Student: The target is a nuclear transport factor 2 family protein from a Chloroflexota bacterium: MPTDEELITSVVRDYYEGWYDADTDRMERALHADLVKRSSARDQGATLSFITKQQMVEYTGKGEGKEDGADRALDIDIQDLSGSIASVTVRTPVYDEYLHLVRTPDGWKIANALFRPLRTG

The starting nanobody, numbered sequentially along its chain, is: QVQLQESGGGLVQAGGSLRLSCAASGNIANLPSMGWYRQAPGKERELVASIFFTGKLKYADSVKGRFTISRDNAKNTVYLQMNSLKPEDTAVYYCAAIAPSSSVTFEDDIEDIDYWGQGTQVTVSS

Predicted starting complex, target first:
């Protein structure tokens, strides 16, 4: 039987690899319906973006996240696991992201995401 | 609602530069993407440059290396710096934006774009 850590890592891989590959099925299953995703990129945190699960799935299918080669590298670090919730840090060449996951009847899902892009362009 | 106002168009000799500005007002806090289109006489409107909420920039092949899109969030303004202008760049330039709740991107049909400015004329003489 897979551990919770293995299951959480698999969900985070679905999220990132789904984004990179334009794979809407992987993105769909990784995200909680009530996802809150934010970014501080626009004005150093003075305002935060807000992106829904529906937007992420549709942007994924349109290829907005596609990356090749070394830019696909993922460093996934589970910071804490407390029963039915988890905190995960992801580092890539393109993004730094902090995630909160929740265990649901349908498996682990990403409930919160806060990211910043590392590049423009 | 979002309102877009372009400025900075005009007449310039080939090889010259212009900087277009697009001031956004209204509910601008979470615009997923903004960009510039252009329409030359007798041609279809085409994407010139865009900036996405991830910071990703896109450019038409015909303008790469010559045009730069940028965003000044403090002024709610998007810029298009146009260098090394050619007569073929002569067009009306339109600012465009995607609504905060929309899943539309600049890869979608032009009819799906949520907000347009009124356009600013750029004329490049030989």
């Amino acid at each position: 039987m897979p551990t919770d850590e293995e299951l959480i890592t698999s969900v985070v891989r679905d999220y990132y690899e789904g984004w990179y590959d334009a794979d809407t099925d992987r993105m769909e299953r990784a995200l909680h319906a009530d996802l809150v995703k934010r970014s501080s990129a626009r004005d150093q945190g003075a305002t935060l973006s807000f992106i829904t699960k529906q937007q992420m799935v549709e942007y994924t299918g349109k290829g907005e996240g596609k990356e090749d080669g070394a830019d696909r590298a993922l460093d996934i670090d589970i910071q804490d696991l407390s029963g039915s919730i988890a905190s995960v840090t992801v580092r890539t060449p393109v993004y730094d992201e902090y995630l909160h996951l929740v265990r649901t009847p349908d498996g682990w899902k990403i409930a919160n995401a806060l990211f910043r892009p590392l590049r423009t362009g | 609602q979002v309102q877009l106002q372009e400025s900075g168009g005009g007449l310039v000799q080939a090889g010259g530069s212009l900087r277009l500005s697009c001031a956004a007002s209204g509910n601008i806090a979470n615009l997923p993407s903004m960009g510039w289109y252009r329409q030359a006489p007798g041609k279809e409107r085409e994407l010139v440059a865009s900036i996405f909420f991830t910071g990703k920039l896109k450019y038409a092949d015909s303008v790469k290396g010559r045009f730069t899109i940028s965003r000044d969030n403090a002024k709610n303004t998007v810029y298009l710096q146009m260098n090394s202008l050619k007569p073929e760049d002569t067009a009306v330039y339109y600012c465009a934006a995607i609504a905060p709740s929309s899943s539309v991107t600049f890869e979608d049909d032009i009819e799906d774009i949520d907000y347009w400015g009124q356009g600013t004329q750029v004329t490049v003489s030989s």

All structures and binding changes here are computed predictions, not laboratory measurements.

In the first round, does S102D hurt binding?

Tutor: Yes, it is predicted to. The backbone of binder Ser102, in CDR3, hydrogen-bonds to target Gln55 and Tyr59. With aspartate, the binder has no reliable placement, so its contacts are unknown. A negative charge may suit this helix poorly, since it carries target Glu58.

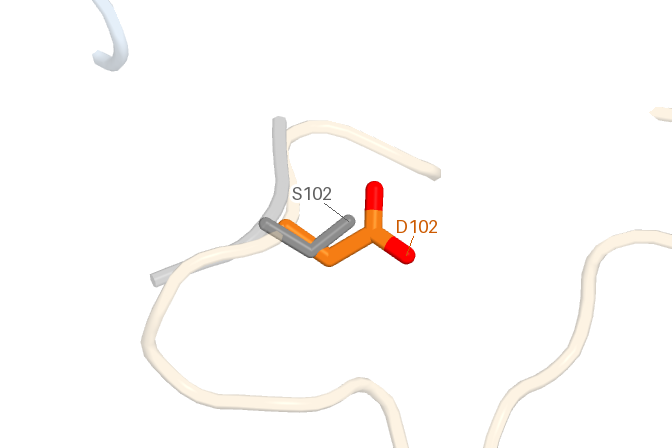
S102D, with the old side chain gray and the new orange; target residues, blue in close-ups, are too distant to appear here. The close-ups each come from a single predicted structure, whose polar contacts are dashed; the text goes by what most predictions agree on, which may be fewer bonds.

Student: Is the N30A and S103R variant predicted to be the better binder?

Tutor: No, worse. Binder Asn30, in CDR1, rests against target Ser49 and Phe50 and hydrogen-bonds to the latter's backbone. Binder Ser103, in CDR3, hydrogen-bonds to target Glu58 and, through its backbone, Lys62. The variant's pose is uncertain, and either mutation could be responsible.

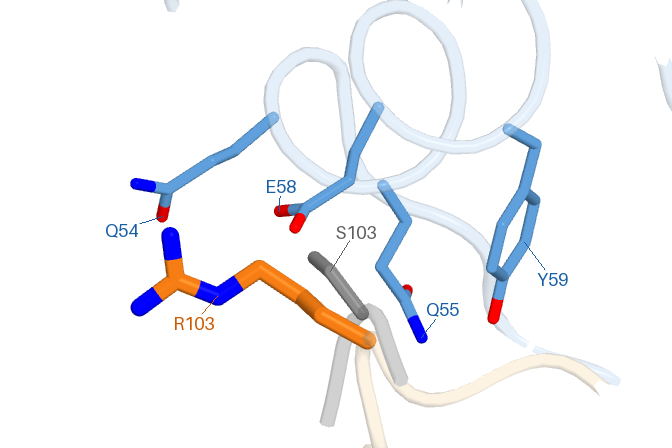
S103R with target Gln54, Gln55, Glu58 and Tyr59.

Student: Would you expect G55F with T105S to help engage the target?

Tutor: No, they should greatly hinder engagement. Binder Gly55, in CDR2, grazes target Arg119 to Gly121, while Thr105, in CDR3, lies against target Tyr59 and Glu64. One site gains a ring, the other loses a methyl group, and no dependable pose shows which matters.

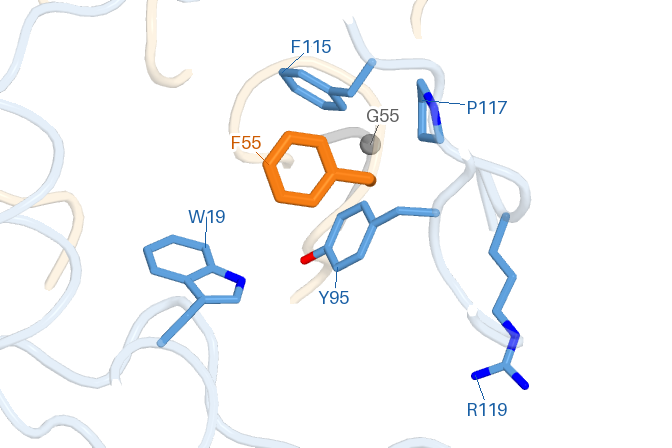
G55F with target Trp19, Tyr95, Phe115, Pro117 and Arg119.

Student: If L31F and S103T were the only differences, would binding stay the same?

Tutor: No, predicted binding increases, making this the incumbent. Binder Thr103 loses serine's hydrogen bond to target Glu58 but nestles against Gln54, Gln55 and Glu58, keeping the backbone bond to Lys62. In CDR1, Leu31 brushes target Arg42, whereas Phe31 makes no lasting contact. Binder Asn30 also loses its bond to target Phe50. Threonine's added packing plausibly explains the gain, though it is not tested alone.

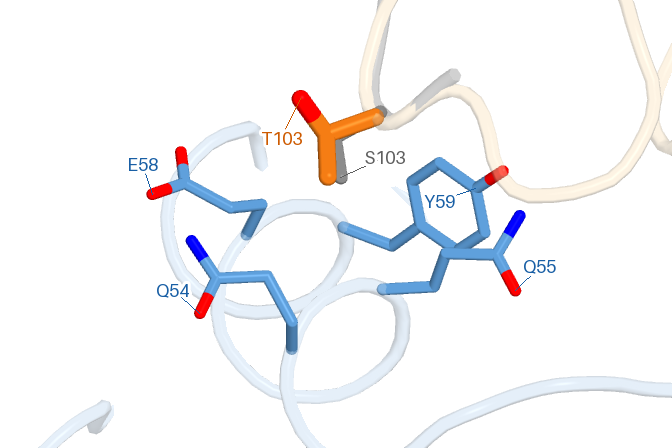
S103T with target Gln54, Gln55, Glu58 and Tyr59.

Student: Does E107K hurt this incumbent's binding?

Tutor: Yes, severely, in the prediction. Binder Glu107, in CDR3, sits near the like-charged target Glu64, so lysine looks attractive. Yet the variant cannot be placed with confidence, and the old contacts do not explain why.

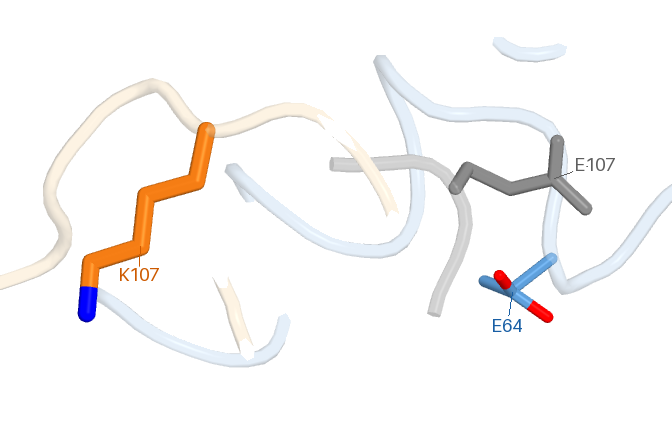
E107K laid onto the earlier pose, beside target Glu64.

Student: Is G55F alone predicted to give a better binder?

Tutor: No, a far worse one. Where binder Gly55 only skims the target's tail, Phe55 presses against target Tyr95, Phe115 and Pro117. Meanwhile, binder Phe53 loses its contact with target Phe115. The new ring may compete with the established one, so added contacts need not mean a better fit.

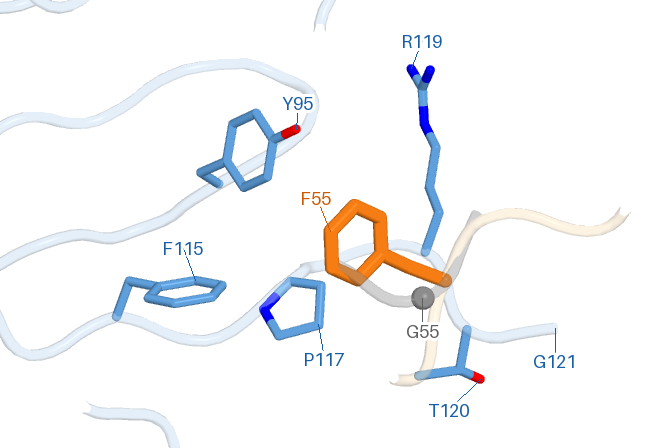
G55F with target Tyr95, Phe115, Pro117 and Arg119 to Gly121.

Student: Would you expect S101L with T103Y to help?

Tutor: No, engagement should fall sharply. In CDR3, Ser101 hardly reaches target Gln55, while Thr103 fits against the target helix. Both replacements are bulkier and may crowd it, but the pose is too uncertain to tell.

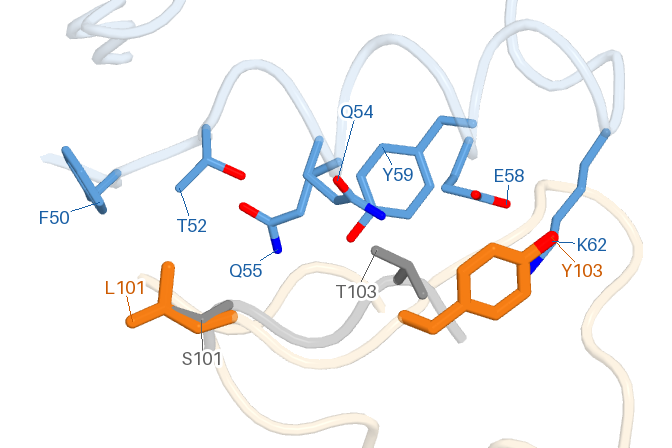
S101L and T103Y laid onto the earlier pose, with target residues including Gln54, Gln55, Glu58 and Lys62.

Student: With only L57F and D108S changed, would binding hold steady?

Tutor: No, it is expected to drop steeply. Binder Leu57, in CDR2, touches target Gly121, and Asp108, in CDR3, forms a salt bridge with target Lys62. Serine cannot supply that charge, a plausible cost, though the new contacts are unresolved and Phe57 may contribute.

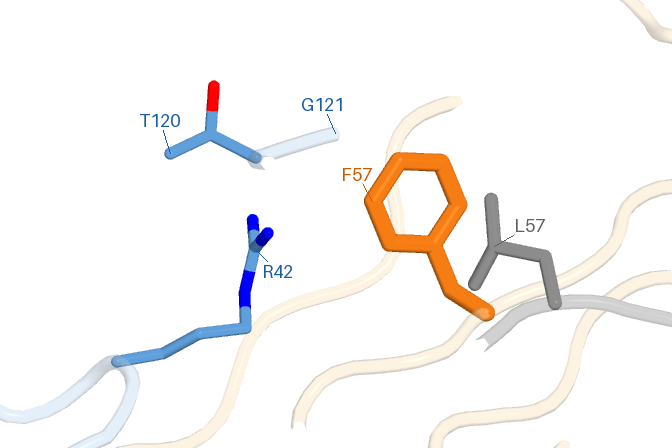
L57F with target Arg42, Thr120 and Gly121.

Student: Do G55R and P100S hurt binding?

Tutor: Yes, the modelled loss is large. Binder Gly55 lies by the target's tail, and Pro100, in CDR3, lightly meets target Gln55. No trustworthy pose emerges for the variant. Glycine permits unusual backbone turns and proline restricts motion, so both may matter for loop shape.

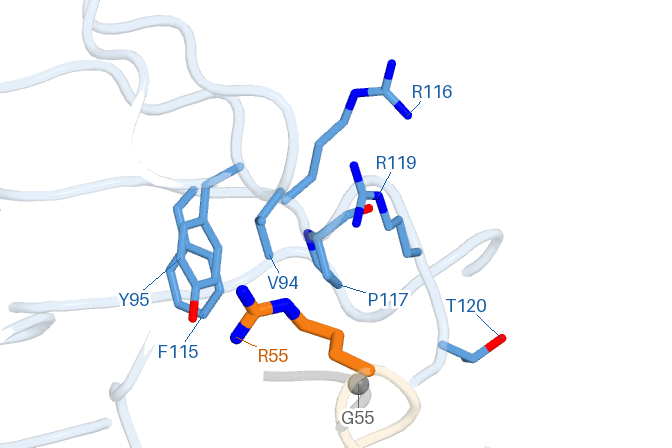
G55R laid onto the earlier pose, with target residues including Tyr95, Phe115, Arg116 and Arg119.

Student: Is the T103K and T105V variant predicted to bind better?

Tutor: No, far worse, with no clear placement. Binder Thr103 and Thr105 lean on the target stretch from Gln54 to Glu64. Lysine adds length and charge, while valine keeps threonine's shape without its hydroxyl. Either could disturb this largely polar patch.

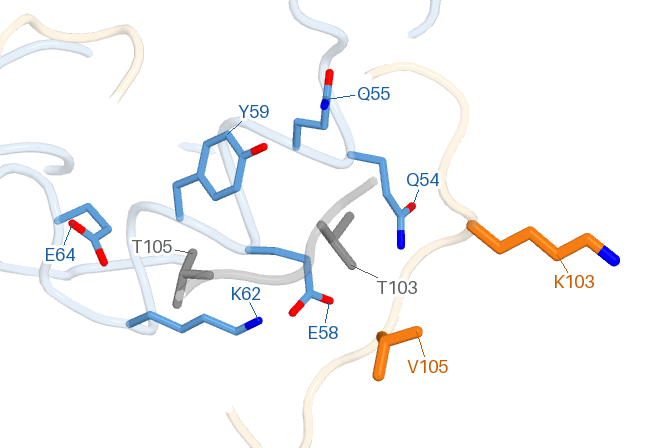
T103K and T105V laid onto the earlier pose, with target residues including Glu58, Tyr59, Lys62 and Glu64.

Student: Would you expect F52L with P100L to aid engagement?

Tutor: No, they should hinder it badly. Binder Phe52, in CDR2, sits against target Tyr59 and Glu64, while Pro100 is marginal to the interface. Losing aromatic packing or loop stiffness could be costly, but the variant's contacts cannot be read reliably.

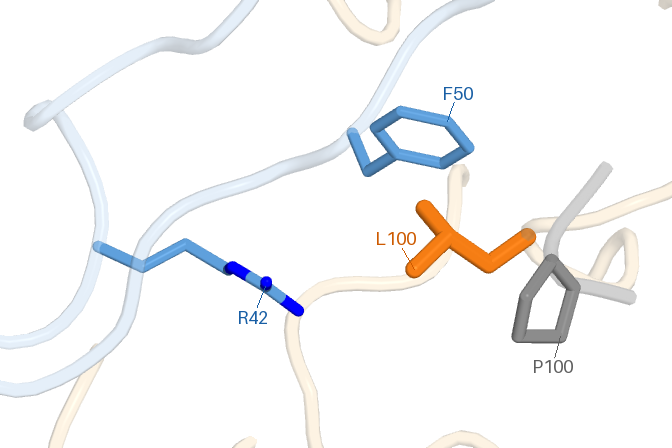
P100L with target Arg42 and Phe50.

Student: If T105M were the only difference, would binding remain the same?

Tutor: No, predicted binding decreases greatly. Binder Thr105 tucks against target Tyr59, Lys62 and Glu64, whereas methionine leaves the pose in doubt. A longer side chain lacking a hydroxyl apparently fits poorly here.

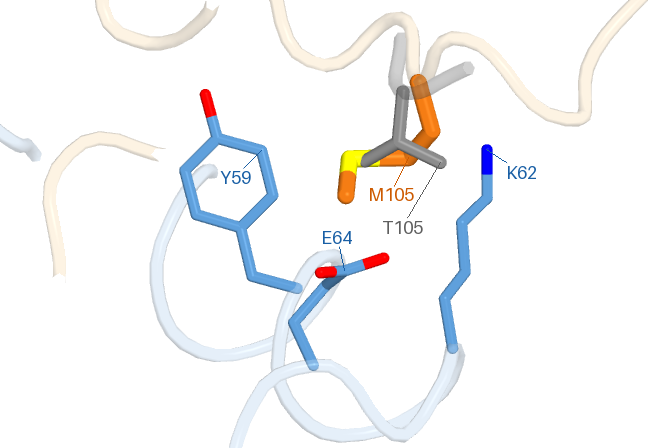
T105M with target Tyr59, Lys62 and Glu64.

Student: Does T103M hurt binding?

Tutor: Yes, it is predicted to hurt greatly. Binder Thr103's fit against target Gln54, Gln55 and Glu58 gives way to an uncertain pose. Arginine, tyrosine and lysine here also appear in losing pairs, and this single mutation strengthens the inference that the site prefers something short.

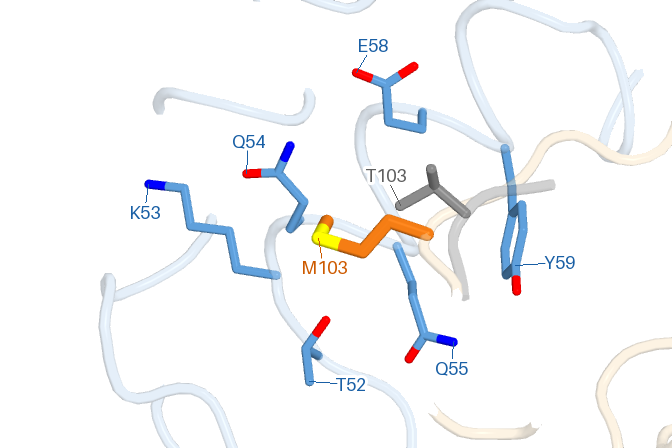
T103M laid onto the earlier pose, with target residues including Gln54, Gln55, Glu58 and Tyr59.

Student: Is the F31L and E107K variant predicted to be the better binder?

Tutor: Yes, and it becomes the incumbent. Restored binder Leu31 brushes target Arg42 again. Binder Lys107 replaces the like-charge pairing with packing against target Glu64 and hydrogen bonds to the backbones of Lys62 and Gly63. Binder Asn76 and Thr105 gain hydrogen bonds to target Arg42 and Glu64 respectively, and binder Asp108 adds packing against target Lys62. Since E107K fares badly alongside Phe31, its effect seems to depend on position 31, for reasons the contacts do not reveal.

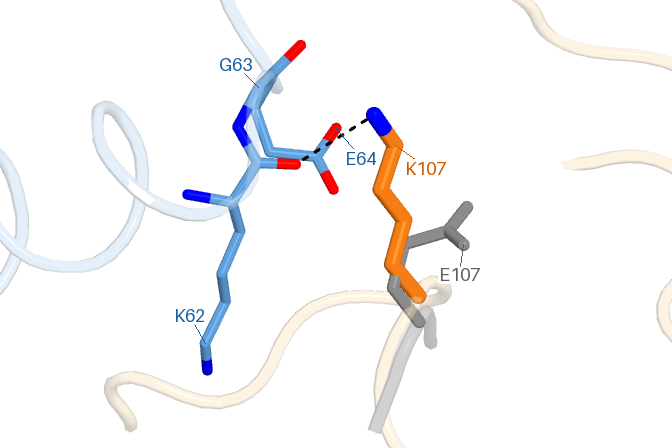
E107K with target Lys62, Gly63 and Glu64.

Student: Would you expect S33A to help?

Tutor: Yes, it should help, and it is kept. Neither serine nor alanine at this CDR1 position touches the target consistently, so contacts do not explain the gain. An effect on the binder's own loop shape is possible.

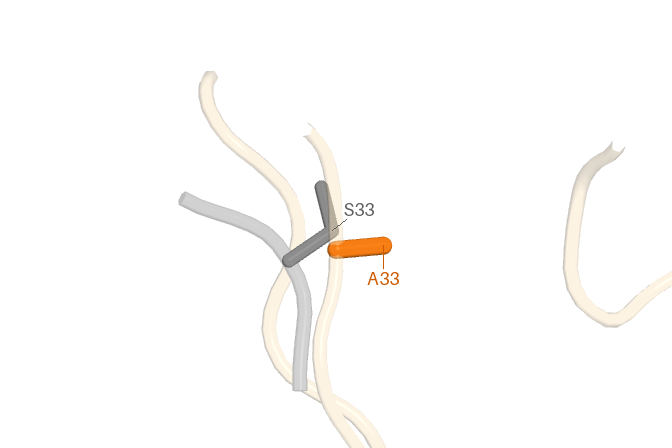
S33A, with no target residue close enough to draw.

Student: Which design comes out best overall?

Tutor: The one carrying S33A, S103T and E107K. It has a confidently modelled interface and is predicted to bind far better than the start: QVQLQESGGGLVQAGGSLRLSCAASGNIANLPAMGWYRQAPGKERELVASIFFTGKLKYADSVKGRFTISRDNAKNTVYLQMNSLKPEDTAVYYCAAIAPSSTVTFKDDIEDIDYWGQGTQVTVSS

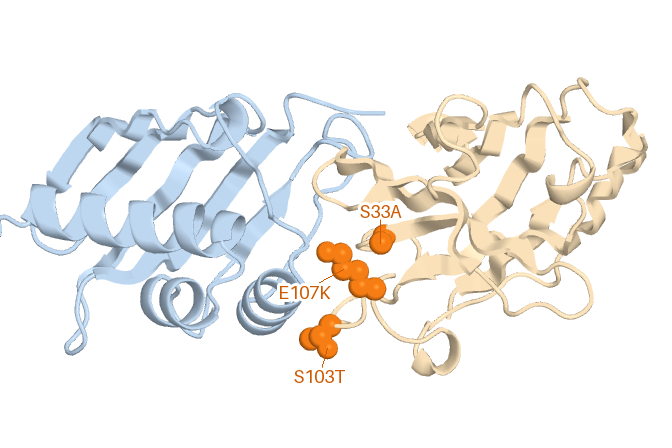
The final complex, with the target pale blue, the binder pale orange and side chains differing from the start as orange spheres.

Student: What does this target want from a binder?

Tutor: The predictions favor keeping the CDR2 aromatics: Phe52 against target Tyr59 and Glu64, and Phe53 against target Ile51, Tyr59 and Phe115. They also favor complementary charges, with binder Lys58 bridging to target Glu64 and binder Asp108 to target Lys62. Framework Asn73 and Asn76 add hydrogen bonds to target Arg42.

Along the target helix and the following loop, they favor short hydroxyl-bearing CDR3 residues: Ser102, Thr103 and Thr105. Binder Lys107 is favored when accompanied by Leu31, and alanine is preferred to serine at 33.

They disfavor aspartate at binder position 102, long side chains at 103 or 105, and bulk in place of Gly55, even where it creates new contacts.